# Side-chain substitutions in an antibody Fv directed at a blue copper domain

The starting design is an antibody Fv modelled against strands and loops of a blue (type 1) copper domain-containing protein from Bacteroidota. All structures, and all judgments of whether a substitution raises, lowers or preserves binding, are computed rather than measured.

Target: MNVLRISLAAVSISLLLASCNNSGTTTNTETQAILPKSDTIIISEMKYTPDNITINKGDTLVFINNDIVSHDVTEENKAWTSSELKVGDAWKTVPEKSANYYCSIHVVMKGAFTVK

Starting design: VH: EVQLVESGAEVKKPGASVKVSCKASGYTDLYFAYHWVRQAPGQRLEWMGWIILDTGLAKYSQKFQDRVTITRDTSASTAYMELSSLRSEDTAIYYCARSFEIESGRGLKPSRYIMGYWGQGTLVTVSS VL: QSALTQPASVSGSPGQSITISCTGTSSDVKDLDEVSWFQQHPGKAPKLMLYDVSKRPSGVSSRFSGSKSGNTASLTISGLQAEDEADYYCSSSAGEVAMVFGGGTKLTVL

Predicted starting complex, target first:
């Protein structure tokens, strides 16, 4: 009786190539996507510019406060925040998923990014 | 390693101007703030102003705003401070300092008010 | 006269703890959420020891700690060592754009 049962076991293979002691084993590169593009959003005149942008997964967004008062970049449900960005401050992030965001200091200011 | 290298010492006469440069190397980016801070012999640190290399936005201490101009060259990762109408009391060491990057939320923030890396200082002597 | 006031000097013996205060005297600095501390040895540039009141950059000993209460920020050095002898400056944001330094405190290790 040749009834073969096949159990599919997913085996994750971790490649660990750690023998160079002079360089040391640094953080793995998968935790920081290599950032092929960077897009800049300027905060000025109580606006994010652009206030809607589409980026690829792994791209970097840089927010720069070029306004005359403090702002922030806060996810619409407060899942994350840049915290306060004083005049001239910047915040860079590598988004993993699309978000709507606003300034928690000036709640009428809104923006969005889409991650393809 | 981040390094800030300032231009060499200067000797000036009263009424002249001086321009000090601050070139960044290592991990650097254009969105950092570069501060200028001076220290007269035996005196406290005095903040003079800052510039954002990327945007060119500069802000100045009220004490210095009439005589100081801070500029940059983005292609050389270099900030400049020019102080005009020099007096003997302007004799000091002039430091540049770059903002410090901290983790904030799901990102990094070069916090303008944190002077994380410093140049070696430039001695400017104003004498007749 | 700075918007941040520090004592001119403090002293301590090896192994003791000492505290250096930094008091905000104007409305621009009274919250003290963005205080940094710098150590400066003679002939050297300042070195960042603490930021955001109590956070240590990588490579700074845990003997250095910071706190605030009301309009006063404090730097505490525990287990005092001879190499801690230096000048110490606090700094703060002031309003939306400016920065200020305290007058500095000379620490002598006896």
């Amino acid at each position: 009786m040749n009834v073969l049962r096949i159990s599919l076991a997913a085996v994750s293979i971790s490649l660990l190539l750690a023998s160079c002691n002079n360089s040391g084993t640094t953080t793995n590169t998968e935790t920081q996507a290599i950032l092929p593009k960077s897009d800049t959003i300027i905060i000025s005149e109580m606006k994010y510019t652009p206030d809607n942008i589409t980026i690829n997964k792994g791209d970097t967004l840089v927010f720069i406060n070029n306004d005359i008062v403090s702002h922030d970049v806060t996810e619409e449900n407060k899942a994350w925040t840049s915290s306060e960005l004083k005049v001239g401050d910047a915040w860079k992030t590598v988004p993993e998923k699309s978000a709507n965001y606003y300034c928690s200091i000036h709640v009428v200011m809104k923006g969005a990014f889409t991650v393809k | 390693e981040v390094q800030l290298v300032e231009s060499g010492a200067e000797v000036k006469k009263p009424g002249a101007s001086v321009k000090v440069s601050c070139k960044a190397s290592g991990y650097t980016d254009l969105y950092f703030a570069y501060h200028w801070v001076r220290q007269a012999p035996g005196q406290r640190l005095e903040w003079m102003g800052w510039i954002i290399l990327d945007t060119g936005l500069a802000k100045y201490s009220q004490k210095f705003q009439d005589r100081v101009t801070i500029t940059r060259d983005t292609s050389a990762s270099t900030a400049y401070m020019e102080l005009s109408s020099l007096r003997s009391e302007d004799t000091a060491i002039y430091y540049c300092a770059r903002s410090f990057e901290i983790e904030s939320g799901r990102g990094l923030k070069p916090s303008r008010y944190i002077m994380g890396y410093w140049g070696q200082g430039t001695l400017v002597t104003v004498s007749s | 006269q700075s918007a941040l006031t520090q004592p001119a000097s403090v002293s301590g013996s090896p192994g003791q703890s000492i505290t250096i205060s930094c008091t905000g005297t104007s409305s621009d600095v009274k919250d003290l959420d963005e205080v940094s501390w710098f150590q400066q040895h003679p002939g050297k540039a300042p070195k960042l020891m603490l930021y955001d009141v109590s956070k240590r950059p990588s490579g700074v000993s845990s003997r250095f700690s910071g706190s605030k209460s009301g309009n006063t920020a404090s730097l505490t050095i525990s287990g005092l060592q001879a190499e801690d002898e230096a000048d110490y400056y606090c700094s703060s944001s002031a309003g939306e754009v400016a920065m200020v330094f305290g007058g500095g405190t000379k620490l002598t290790v006896l």

Binder residues are marked HC (heavy chain) or LC (light chain), and unmarked residues belong to the target. Numbering is sequential along each chain.

The CDR-H3 loop runs along the target from Trp80 to Thr93, with HC Leu108 pairing backbone to backbone with Lys92. That lysine also meets HC Tyr27, HC Tyr31 and HC Glu101. CDR-H2 covers Ile64, Val87 and Gly88, while LC Glu34 forms a salt bridge with Lys86. Each mutant is built on the best design so far, called the parent.

## 1. HC Tyr31Phe, Gly107Asp, Lys109Ile and Tyr113Met

Against the parent, this mutant is predicted to be equivalent, and it is not kept. HC Phe31 still lies against Val62 and Lys92 but lacks the hydroxyl for a hydrogen bond to the lysine. HC Ile109 loses the bond to the Glu84 backbone, and HC Met113 leaves Lys86. In the shifted pose, a new hydrogen bond from HC Asp107 to Thr93 may offset some of these losses.

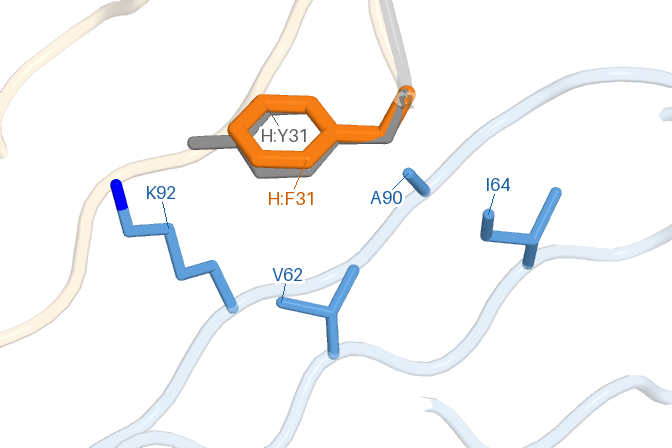
HC Tyr31Phe near Val62, Ile64, Ala90 and Lys92, with the old side chain gray, the new one orange and target residues blue. Here and below, any dashes link polar atoms that lie close in one sampled model; the text counts only contacts that most of the models share.

## 2. HC Tyr113Lys and LC Glu96Met

With these substitutions, the Fv is expected to bind less readily, so the parent stays. In the parent, HC Tyr113 rests against Lys86 and LC Glu96 hydrogen-bonds to Ser70. The mutant yields no reliable pose, so repulsion between the two lysines and loss of the serine bond are only possible explanations.

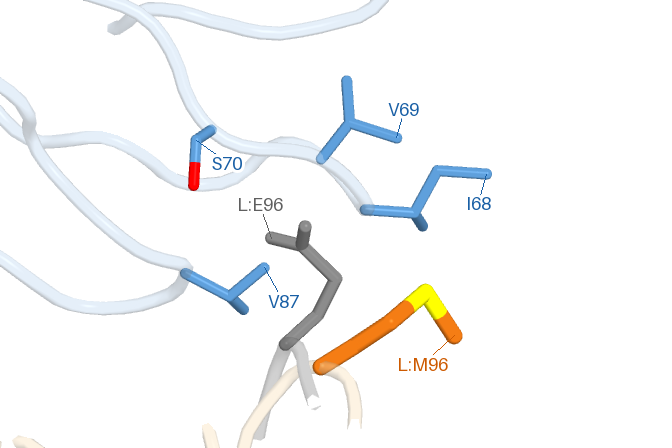
LC Glu96Met, overlaid on the parent's pose, near Ile68, Val69, Ser70 and Val87.

## 3. HC Asp54Leu and LC Met99Leu

This pair appears favorable to predicted binding, and the mutant becomes the parent. HC Asp54 lies against the nonpolar Ile64, whereas HC Leu54 only grazes Thr40. LC residue 99 has no lasting target contact in either form. The pose shifts, giving HC Asp29 a salt bridge to Lys92, while HC Tyr31 moves its hydrogen bond from Lys92 to Thr40. Removing a charge from a hydrophobic surface may help, but neither substitution is tested alone.

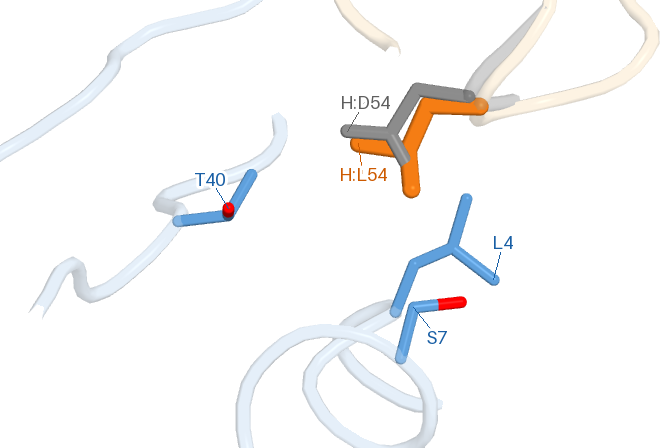
HC Asp54Leu, with the parent overlaid on the new pose, near Leu4, Ser7 and Thr40.

## 4. HC Asp29Asn, Leu30Met, Ile52Val and Thr55Ala

Computed binding is far worse than the parent's, and the mutant is dropped. No dependable pose is available. HC Asn29 lacks the charge that pairs with Lys92, and the shorter HC Val52 and HC Ala55 probably cover less of Ile64, Asn66 and Gly88. HC Leu30 has no steady contact to lose.

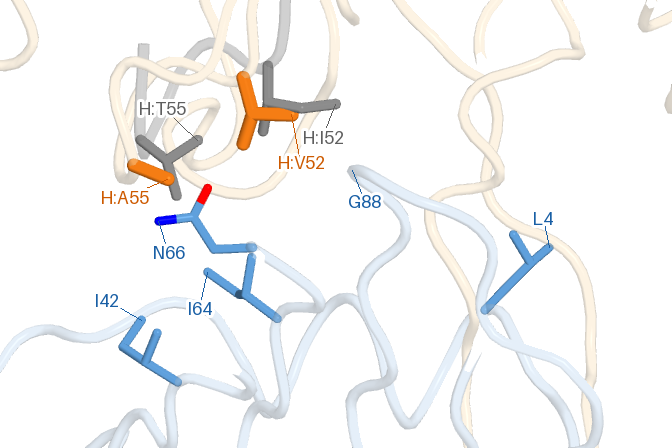
HC Thr55Ala and Ile52Val near Ile42, Ile64, Asn66 and Gly88.

## 5. HC Glu101Trp and Gly105Glu, LC Glu34Trp and Gly95Arg

This mutant is predicted to bind far less readily and is discarded. In the parent, HC Glu101 pairs with Lys92, LC Glu34 lies against Lys86, and the two glycines brush Thr81 and Lys86. The new pose is uncertain, but replacing acids near both lysines with bulky rings, and adding an arginine near one, plausibly spoils both charge and fit.

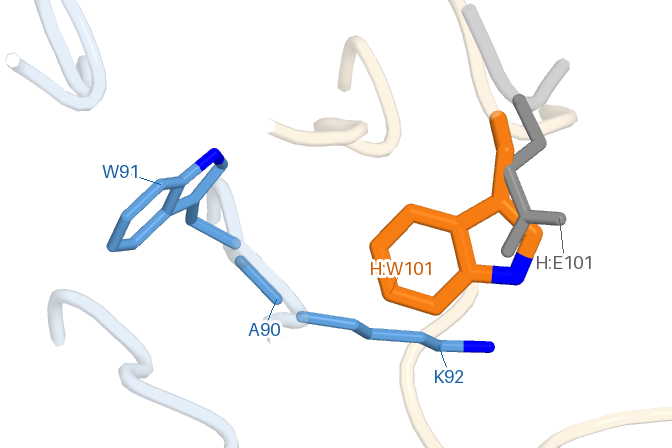
HC Glu101Trp, overlaid on the parent's pose, near Ala90, Trp91 and Lys92.

## 6. HC Pro110Ser

Placed in the parent, this single substitution is strongly favorable to modelled binding and is carried forward. HC Pro110 merely rests on Ala90 and Lys92, whereas HC Ser110 makes a backbone-to-backbone hydrogen bond with Ala90. Proline has no amide hydrogen and restricts the chain, so its removal probably lets CDR-H3 pair more fully with the target strand. HC Ser104 also gains a bond to Ser83, and HC Tyr31 returns from Thr40 to bond with Lys92.

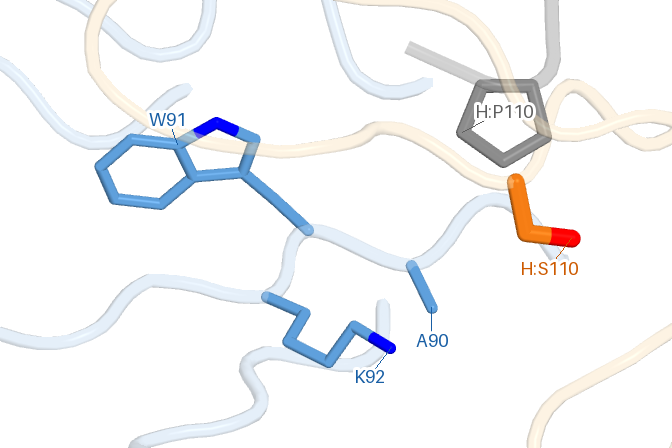
HC Pro110Ser beside Ala90, Trp91 and Lys92.

## 7. HC Ser104Trp and Arg106Phe

Relative to the parent, the prediction is worse, and neither substitution is kept. HC Trp104 retains the bonds to Ser82 and Trp91 but trades the hydrogen bond to Ser83 for packing. HC Phe106 preserves the arginine's contacts with Trp80 and Thr93. The pose shifts, perhaps to accommodate the rings, but the contacts explain little of the decline.

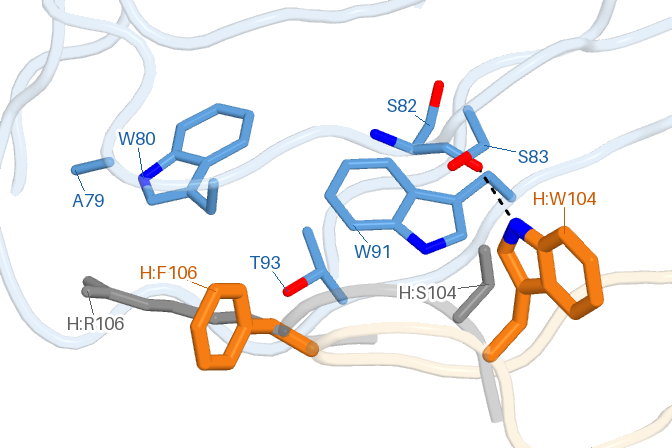
HC Arg106Phe and Ser104Trp near Trp80, Ser82, Ser83, Trp91 and Thr93.

## 8. HC Tyr31Ser, Glu101Ser, Leu108Phe and Ser110Gly

The Fv is now expected to bind far less readily, and the parent stands. Both backbone bonds, to Ala90 and Lys92, survive a shift in pose. However, HC Ser31 abandons Val62, Ala90 and Lys92 for Ile64, HC Ser101 loses the salt bridge, and HC Phe108 no longer packs against Lys92. Backbone pairing therefore seems insufficient once several side chains around this lysine are withdrawn.

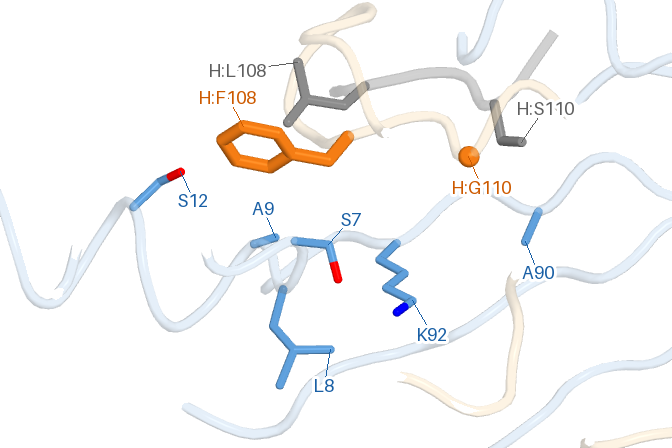
HC Leu108Phe and Ser110Gly, shown with Leu8, Ser12, Ala90 and Lys92.

## 9. HC Tyr27Ser and Arg112Lys

These substitutions seem inconsequential for predicted binding and are not adopted. HC residue 27 makes no steady contact in this parent or in the mutant. HC Lys112 reproduces the arginine's contacts from Val87 to Asp89, as suits another long, positive side chain. Its added packing on Val87 and salt bridge to Asp89 bring no net gain.

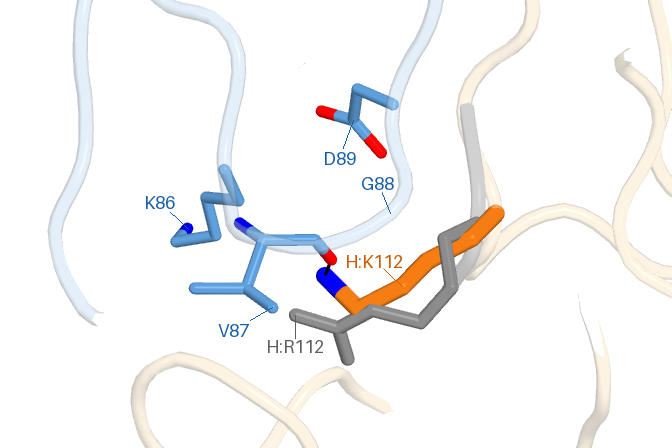
HC Arg112Lys beside Lys86, Val87, Gly88 and Asp89.

## 10. HC Tyr31His, Leu108Tyr and Arg112Trp, LC Glu96Ser

Mutant and parent are computed to be equivalent, so the parent remains. HC His31 keeps a ring against Val62 and Ala90 but loses Lys92. HC Tyr108 and HC Trp112 retain their main-chain bonds to Lys92 and Asp89, while giving up packing on Lys92 and the bond to Val87, respectively. LC Ser96 sheds only faint contacts. Reliance on main-chain bonds may explain the tolerance.

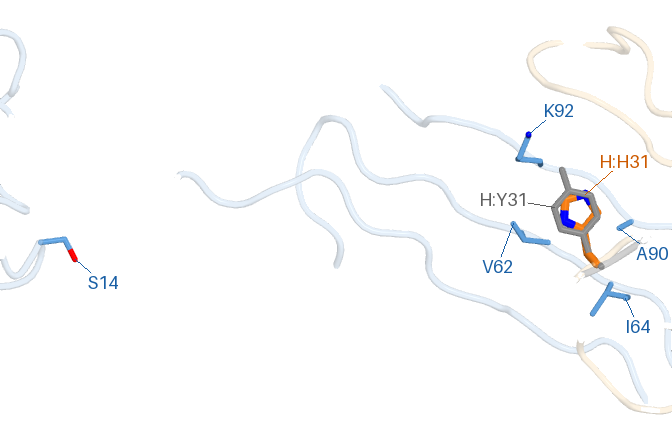
HC Tyr31His near Val62, Ile64, Ala90 and Lys92.

## 11. HC Leu57Phe and Ser104Lys

Carrying this pair, the Fv is predicted to bind as before, and the parent is unchanged. HC Phe57 adds Val87 to the leucine's contact with Asn66. HC Lys104 loses the hydrogen bonds to Ser82 and Ser83 but keeps its backbone bond to Trp91. A new salt bridge from HC Lys109 to Asp89 may compensate.

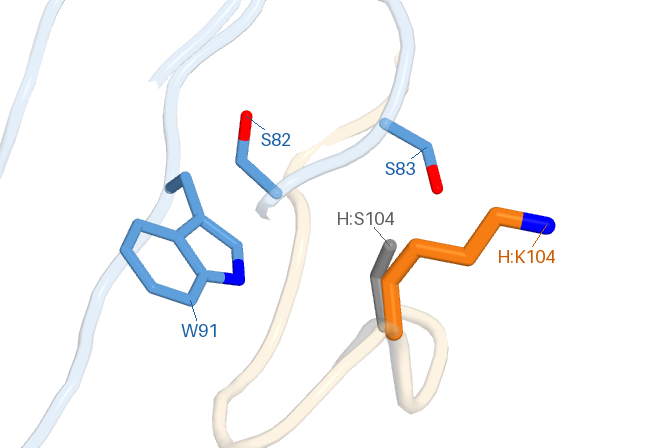
HC Ser104Lys beside Ser82, Ser83 and Trp91.

## 12. HC Gly26Glu, Leu108Phe and Arg112Lys, LC Glu96Pro

This set appears neutral for modelled binding and is not retained. HC Phe108 and HC Lys112 preserve their predecessors' contacts, HC Glu26 stays off the target, and LC Pro96 only skims Val87. The tolerance of HC Phe108 here suggests that it does not by itself explain the large loss in mutant 8.

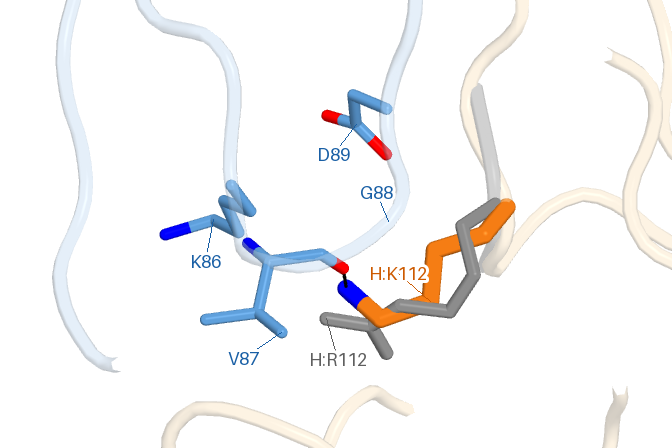
HC Arg112Lys with the target segment from Lys86 to Asp89.

## 13. HC Asp29Glu, Thr55Val, Arg106Gly and Tyr113His

This mutant is predicted to be better than the parent and replaces it. HC Glu29 maintains the salt bridge to Lys92. HC Val55 loses the hydrogen bond to Asn66 but still covers it and Ile64, which may suit a nonpolar neighbor of threonine's size. HC Gly106 releases Trp80 and Thr93, and HC His113 releases Lys86, while HC Lys109 gains a bond to Ser83. The contact changes are mostly losses and do not readily explain the improvement.

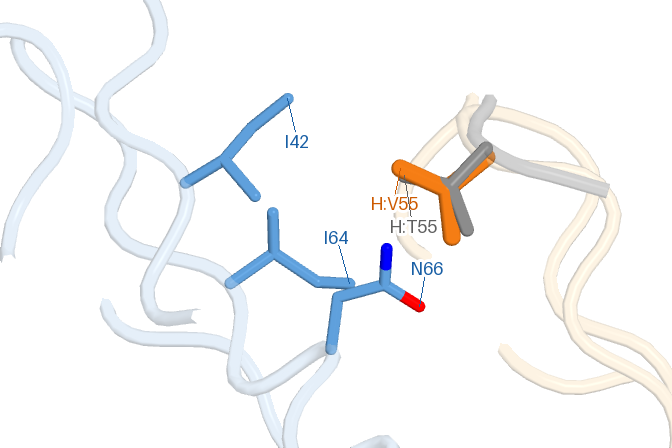
HC Thr55Val near Ile42, Ile64 and Asn66.

## 14. HC Gly105Gln, Gly107Leu and Leu108Ile, LC Glu96Met

With these changes, the Fv is expected to bind less readily, and none is kept. HC Leu107 adds packing against Ser82 and Trp91, HC Ile108 holds Lys92 as before, and HC Gln105 loses the glycine's faint contacts. LC Met96 gives up the hydrogen bond to Ser70. The pose shifts, breaking the HC Glu29 salt bridge and the HC Ser104 bond to Ser82, and these losses may outweigh the new packing.

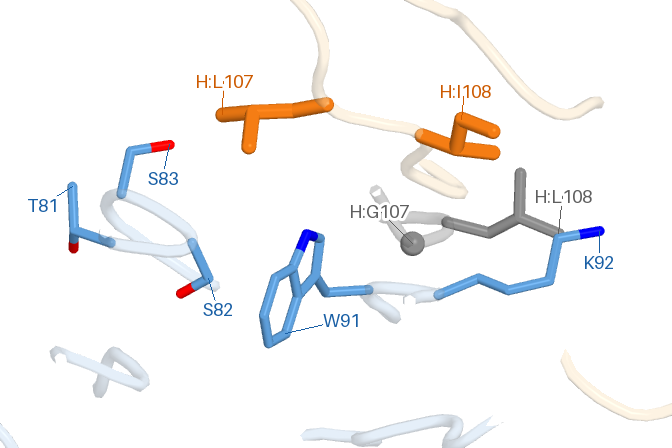
HC Leu108Ile and Gly107Leu near Ser82, Ser83, Trp91 and Lys92.

## 15. HC Ile52Glu and Lys109Phe

This pair seems strongly unfavorable to predicted binding and is dropped. The pose shifts, and HC residue 52 moves from Gly88 to Ile64, placing a carboxylate against a hydrophobic side chain. HC Phe109 packs broadly over Ser82 to Leu85, Asp89 and Trp91 but loses the lysine's hydrogen bonds. Since mutant 1 tolerates a nonpolar HC residue 109, the glutamate is the likelier culprit, although the ring's bulk may also matter.

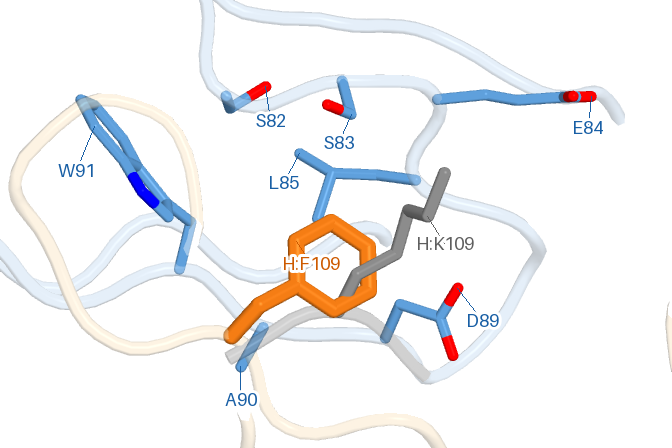
HC Lys109Phe near Ser83, Glu84, Leu85, Asp89 and Trp91.

## 16. HC Ile52Tyr, Leu57Asp, Glu101Met and Gly107Asn

Compared with the parent, computed binding is far worse, and the mutant is discarded. In the parent, HC Ile52 rests on Gly88, while the other three residues touch the target only lightly. Without a trustworthy pose, crowding at Gly88 and loss of negative charge near Lys92 remain conjectures.

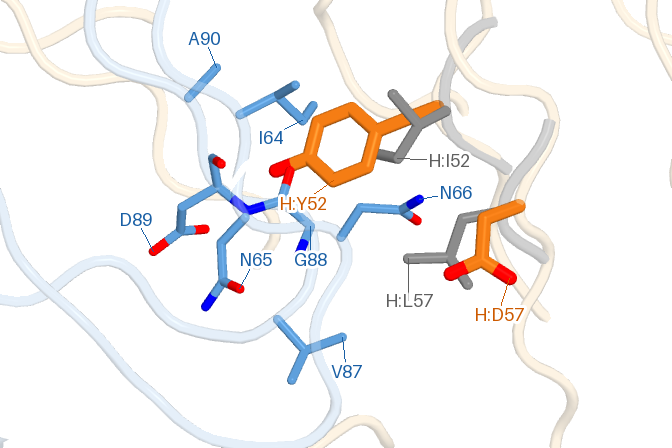
HC Ile52Tyr and Leu57Asp, overlaid on the parent's pose, near Ile64, Asn66, Val87 and Gly88.

## The final design and what the predictions favor

The best design is mutant 13, predicted to bind far better than the start and modelled with a confident interface. It carries HC Asp29Glu, Asp54Leu, Thr55Val, Arg106Gly, Pro110Ser and Tyr113His, together with LC Met99Leu.

Final design: VH: EVQLVESGAEVKKPGASVKVSCKASGYTELYFAYHWVRQAPGQRLEWMGWIILLVGLAKYSQKFQDRVTITRDTSASTAYMELSSLRSEDTAIYYCARSFEIESGGGLKSSRHIMGYWGQGTLVTVSS VL: QSALTQPASVSGSPGQSITISCTGTSSDVKDLDEVSWFQQHPGKAPKLMLYDVSKRPSGVSSRFSGSKSGNTASLTISGLQAEDEADYYCSSSAGEVALVFGGGTKLTVL

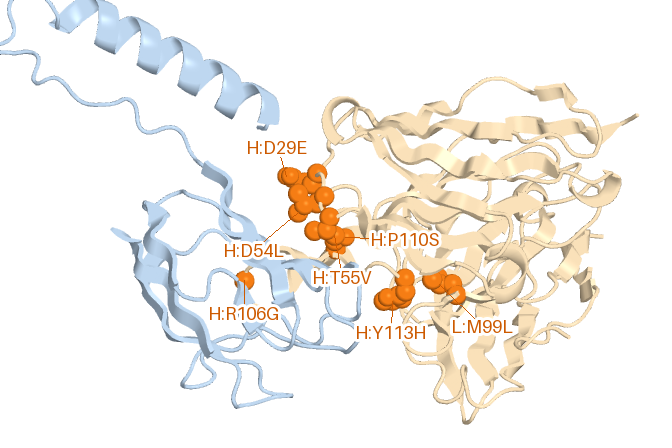
The final complex, with the target pale blue, the binder pale orange and side chains that differ from the start as orange spheres.

The predictions favor a CDR-H3 whose backbone bonds along Asp89 to Lys92, through HC residues 104, 108, 110 and 112. Serine in place of proline at HC 110 is the only individually isolated gain. HC 108 accepts leucine or an aromatic residue, and HC 112 accepts arginine, lysine or tryptophan.

Around Lys92, the models favor a ring at HC 31 and acids at HC 29 and HC 101, although the latter makes little direct contact in the final design. Lys86 is likewise matched by LC Glu34. The surface formed by Ile64, Val87 and Gly88 suits nonpolar partners: HC Trp50, HC Ile52, HC Val55 and LC Val97.

Every mutant replacing HC Ile52 or HC Glu101 is predicted to bind far worse, though always alongside other substitutions. The predictions argue against disturbing those two residues, stripping side chains from around Lys92, or adding several bulky residues at once within HC 104 to 107, where extra packing does not bring better predicted binding.